Variants of a minibinder against a bacterial toxin 50 domain-containing protein

The target is a bacterial toxin 50 domain-containing protein from Staphylococcus pseudintermedius.

Target sequence: MKNNKGIKVELNPNKQNRHQLGHKLYEDYKKKNLQKGLPIPSYTELDNNELNSFIQQKTGSGRLIASDTGEWRNKEVIDFGKDIGKVNINGKFITTKWGIVHYSKTGTHVIPKKED

Starting binder sequence: SNYSERLARQFIKAYRKVILKARGGGEEVTPEEEAEEAKIYEIVKHMSAAEILELILKLRHLLQ

All structures and outcomes described here are computed predictions, and none has been measured in an experiment.

The first round tests Ile56→His in the binder's third helix, where the isoleucine rests against target Leu64. The mutation is predicted to be strongly damaging, and the starting design stands. The variant cannot be placed on the target with confidence. A flat, polar imidazole is probably a poor substitute for an aliphatic side chain next to a leucine.

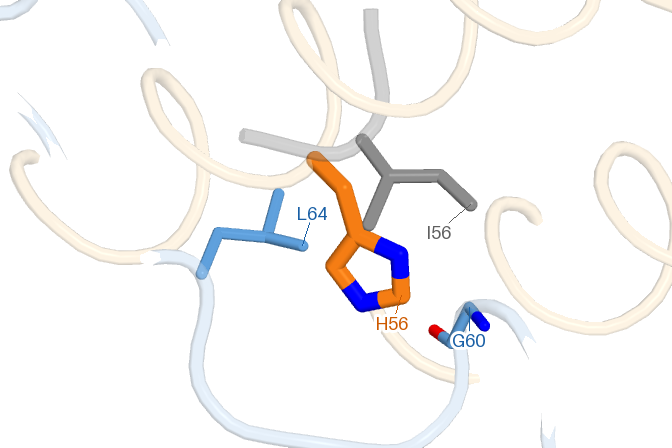
Binder Ile56→His beside target Gly60 and Leu64, with the old side chain in gray, the new one in orange and target residues in blue. Each close-up shows one of several predicted models, with close polar atoms joined by dashes; the description keeps to bonds found in a majority of the models.

Round two makes a more conservative change, Ile56→Val, at the same contact with target Leu64. The predicted effect is strongly negative, so isoleucine stays. Again no reliable binding geometry emerges. Valine is hydrophobic and branched but one carbon smaller, which suggests that this site needs reach as well as nonpolar character.

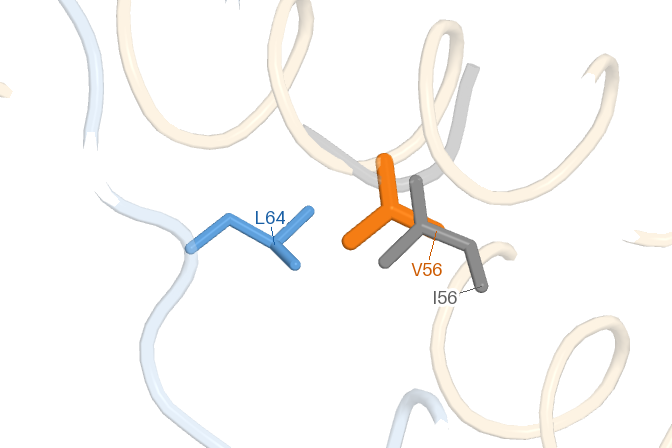
Binder Ile56→Val, shown with target Leu64.

In round three, Ala49→Ser alters a third-helix residue that only grazes target Ile7 and Val9. This is predicted to be highly damaging, and alanine is retained. The variant's position on the target is uncertain, and so light a contact hardly explains the loss. Possibly the hydroxyl lands in a tight, nonpolar space without a hydrogen-bond partner, or serine weakens the helix.

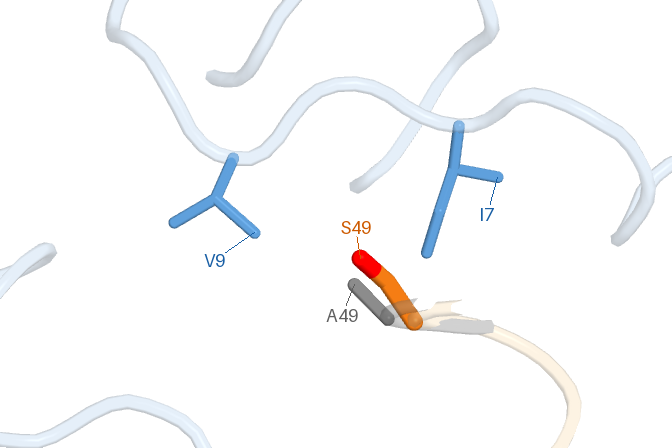
Binder Ala49→Ser, shown with target Ile7 and Val9.

Round four moves to the binder's first helix with Gln10→Asn. The glutamine makes only glancing contact with Gly60 and Ser61 in a target loop. The predicted effect is strongly positive, and the variant becomes the best design so far. Asn10 hydrogen-bonds to the backbone of target Thr59 and settles against Gly60 and Ser61. Elsewhere, binder Ile56 gains contact with target Gly60, while binder Arg6 loses its hydrogen bonds to the backbone of target Gln56 and Gln57. Being a methylene shorter, asparagine seems to hold its amide at a distance that lets the loop fit closely.

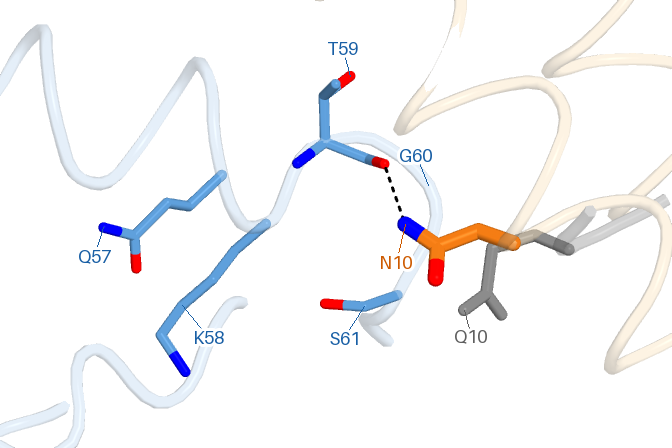
Binder Gln10→Asn, shown with the target stretch from Gln57 to Ser61.

Round five introduces Arg60→Gln in the third helix, where the arginine hydrogen-bonds to the backbone of target Gly60 and Gly62. The mutation is predicted to be advantageous and is carried forward with Asn10. Gln60 bonds to the backbone of target Gly62 and Leu64. An arginine side chain only donates hydrogen bonds, whereas an amide also accepts them, which may better match the loop's exposed peptide groups.

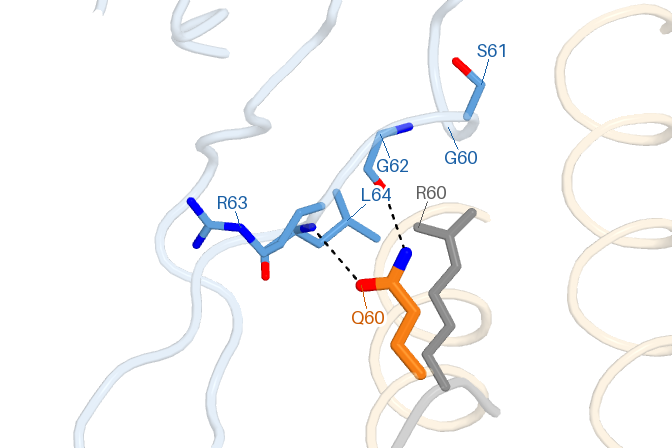
Binder Arg60→Gln, shown with the target loop from Gly60 to Leu64.

Round six, Gln60→Trp, replaces the amide that now bonds to target Gly62 and Leu64. A large negative effect is predicted, and glutamine remains. Tryptophan finds no lasting contact with the target. Its bulky indole presumably cannot reproduce the amide's fit against the backbone.

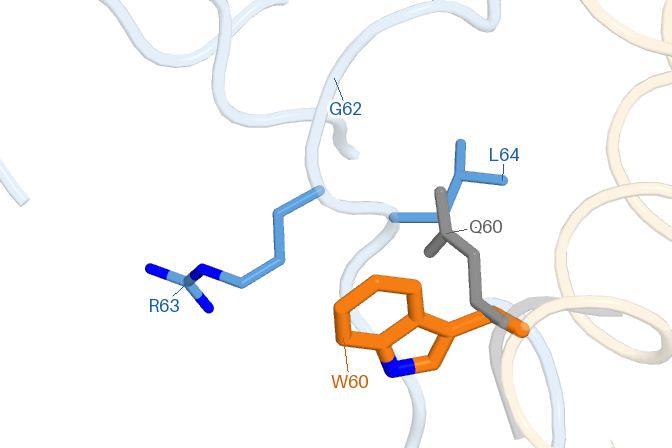
Binder Gln60→Trp, shown with target Gly62, Arg63 and Leu64.

Round seven tries Asn10→Ser, where the asparagine bonds to the backbone of target Thr59 and lies against Gly60 and Ser61. The mutation is predicted to be damaging and is set aside. Serine preserves the hydrogen bond and the Gly60 contact but no longer reaches Ser61, and binder Tyr3 loses a contact with target Gln56. The hydrogen bond alone appears insufficient, with asparagine's fuller coverage of the loop probably contributing too.

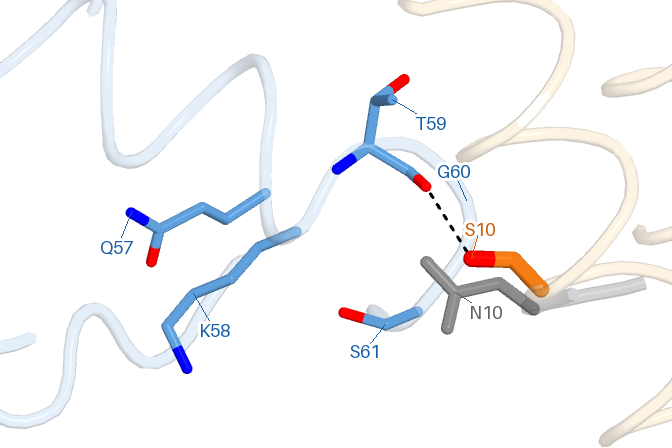
Binder Asn10→Ser, shown with the target stretch from Gln57 to Ser61.

In round eight, Arg6→Thr shortens a first-helix side chain that now simply leans on Gln57 in a target helix. The predicted effect is positive, and Thr6 joins the best design so far. The threonine sits against target Thr59 instead, while binder Tyr3 gives up its contact with target Gln56. A compact side chain may cost less to immobilize than a long arginine that no longer hydrogen-bonds to the target.

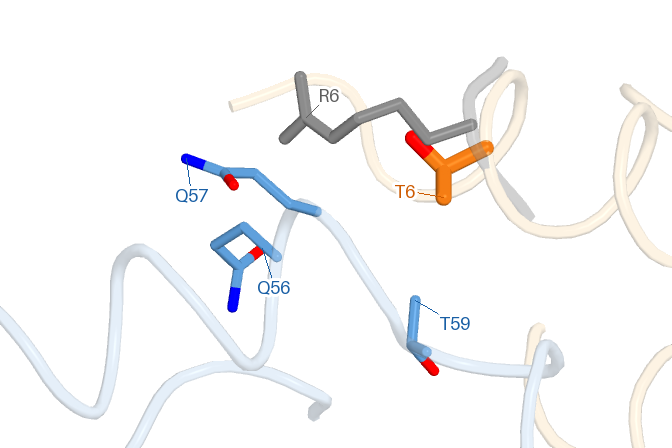
Binder Arg6→Thr, shown with target Gln56, Gln57 and Thr59.

Round nine, Asn10→Leu, puts a hydrocarbon of similar size in place of the amide that engages target Thr59, Gly60 and Ser61. It is predicted to be severely damaging, so Asn10 is kept. No dependable arrangement of the complex is found. Leucine's side chain cannot hydrogen-bond, and it would likely cover the polar backbone without satisfying it, something even serine avoids.

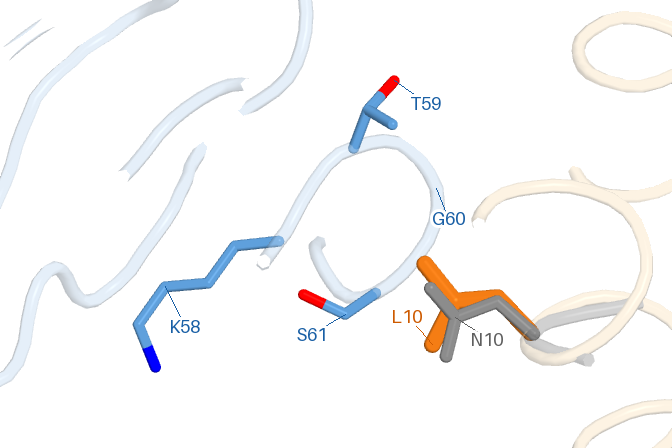
Binder Asn10→Leu, laid onto the earlier design's pose, with target Lys58, Thr59, Gly60 and Ser61.

Round ten tests Ala50→Lys in the third helix, where the alanine touches target Ile7. The mutation is predicted to be tolerated, but without a gain it is not adopted. Lysine keeps that contact and also reaches target Trp72. The extra packing may be offset by the cost of ordering a flexible chain.

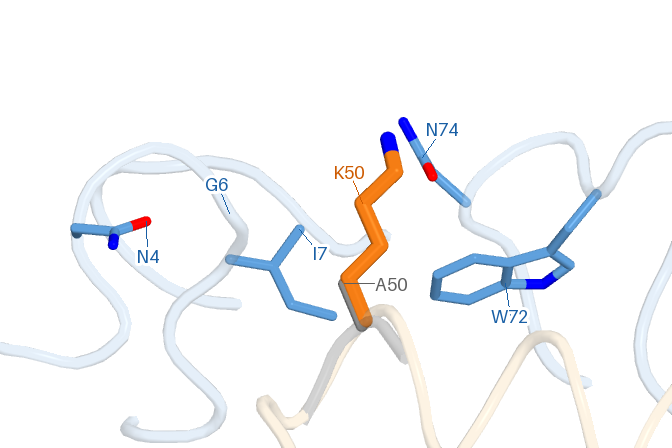
Binder Ala50→Lys, with target residues including Asn4, Ile7 and Trp72.

Round eleven makes Ala50→Gln at the same contact with target Ile7. The predicted effect is neutral, and alanine stays. Glutamine likewise touches Ile7 and adds no new partner, so its amide probably faces solvent.

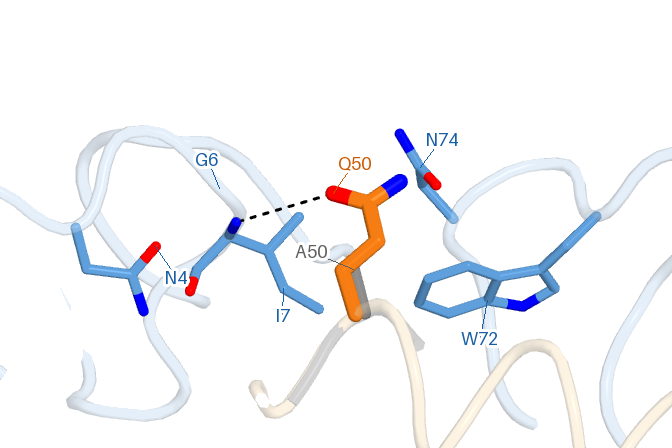
Binder Ala50→Gln, with target residues including Asn4, Ile7 and Trp72.

In round twelve, His61→Met changes a residue near the end of the third helix that lies against target Gly70. The variant is predicted to be on a par with the best design so far and is not taken forward. Methionine meets the same glycine, suggesting that this contact does not depend on the imidazole.

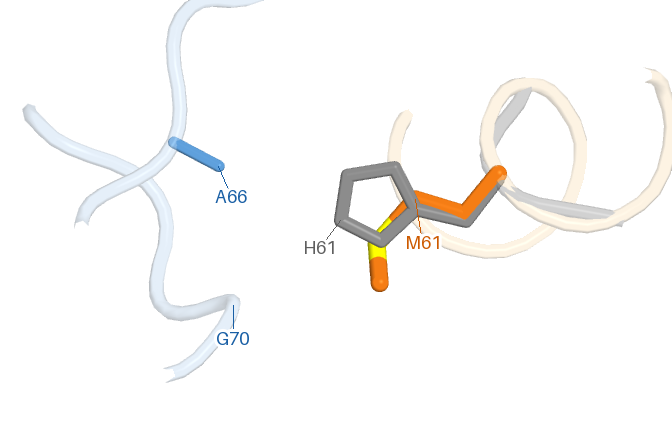
Binder His61→Met, shown with target Ala66 and Gly70.

Round thirteen tries Glu51→Val at a third-helix position with no persistent target contact. This is predicted to be tolerated, and glutamate is left in place. Valine does not engage the target either, which probably explains why removing the charge matters so little.

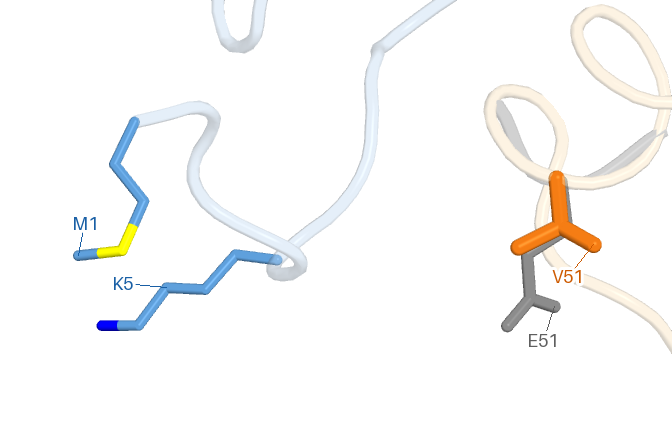
Binder Glu51→Val, shown with target Met1 and Lys5.

Round fourteen, Tyr3→Ser, removes the aromatic ring from a first-helix residue that touches target Val9. Essentially no effect is predicted, and tyrosine is retained. Serine still contacts Val9, so the ring appears dispensable.

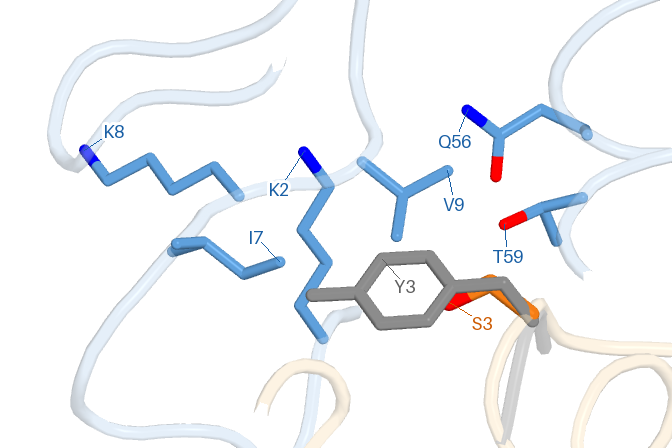
Binder Tyr3→Ser, with target residues including Val9, Gln56 and Thr59.

Round fifteen applies His61→Arg to the histidine beside target Gly70. The mutation is predicted to be tolerated, leaving the best design so far unchanged. Arginine rests on Gly70 as histidine and methionine do, and its positive charge apparently finds nothing to exploit.

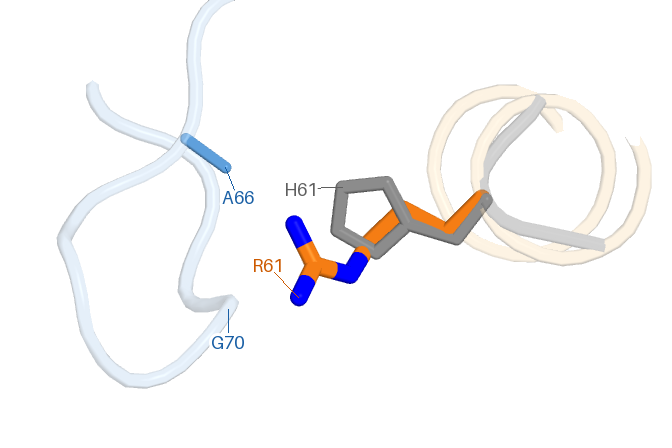
Binder His61→Arg, shown with target Ala66 and Gly70.

In round sixteen, Ala50→Val adds branched, nonpolar bulk where the alanine meets target Ile7. The predicted effect is neutral, and alanine is kept. Valine touches target Asn4 and Trp72 as well as Ile7. As with lysine, broader contact brings no predicted benefit, perhaps here because valine is less suited to a helix than alanine is.

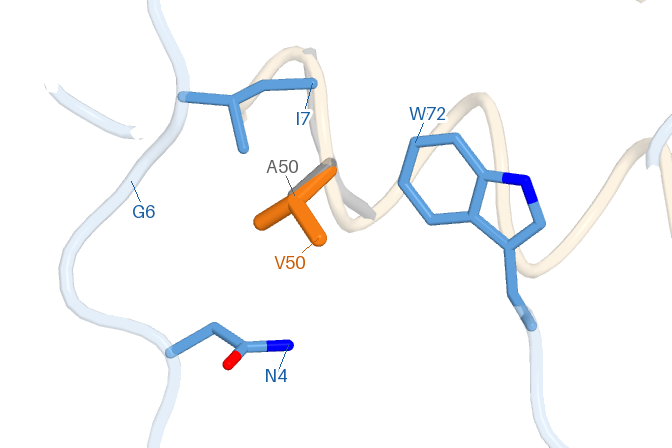
Binder Ala50→Val, shown with target Asn4, Gly6, Ile7 and Trp72.

Round seventeen tests Tyr3→Asn, replacing the tyrosine that lies against target Val9. It is predicted to be tolerated and is not carried forward. Asparagine keeps the Val9 contact and adds a hydrogen bond to target Gln56. That bond may be worth little more than the bonds to water it replaces.

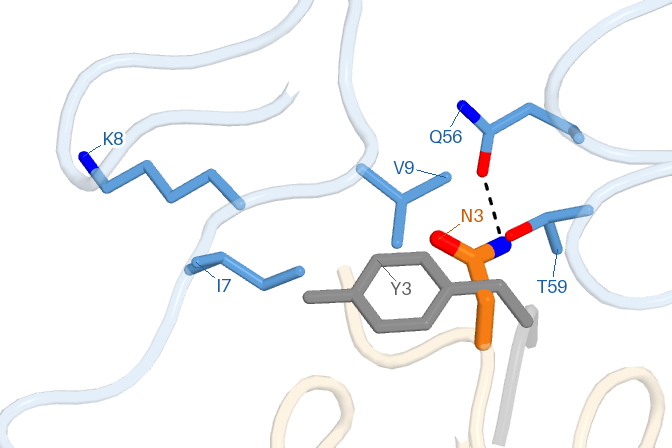
Binder Tyr3→Asn, with target residues including Val9, Gln56 and Thr59.

The best design overall combines Arg6→Thr, Gln10→Asn and Arg60→Gln. It ranks far above the starting design in the predictions, and its interface is modelled with confidence.

Final binder sequence: SNYSETLARNFIKAYRKVILKARGGGEEVTPEEEAEEAKIYEIVKHMSAAEILELILKLQHLLQ

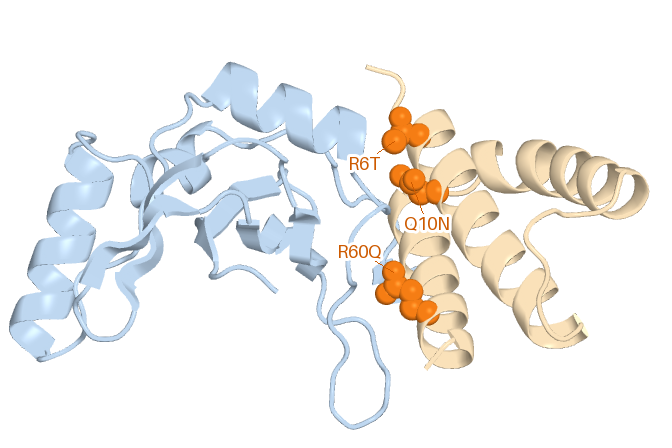
The whole final complex, with the target in pale blue, the binder in pale orange and the side chains that differ from the start as orange spheres.

The predictions favor a binder that offers neutral amides to the backbone of the target loop from Thr59 to Leu64. Binder position 10 does best with asparagine: serine is less favorable, and the longer glutamine and nonpolar leucine are far less so. At binder position 60, glutamine is preferred to arginine, and tryptophan is best avoided. At binder position 6, a compact threonine against target Thr59 is favored over arginine.

Next to these polar contacts, the predictions favor closely fitted nonpolar side chains on the third helix. Binder Ile56, against target Gly60 and Leu64, accepts neither valine nor histidine, and binder Ala49, against target Ile7, does not accept serine. Binder Leu53 and Leu57 cover target Leu64 and Trp72, with binder Glu54 also on Trp72 and binder Leu7 on target Thr59, although no round tests these residues. Binder positions 3, 50, 51 and 61 tolerate every substitution tried, with no predicted gain even where contacts are added. What the predictions chiefly reward is side chains of matching length and polarity at binder positions 10 and 60, with the packing at positions 49 and 56 left intact.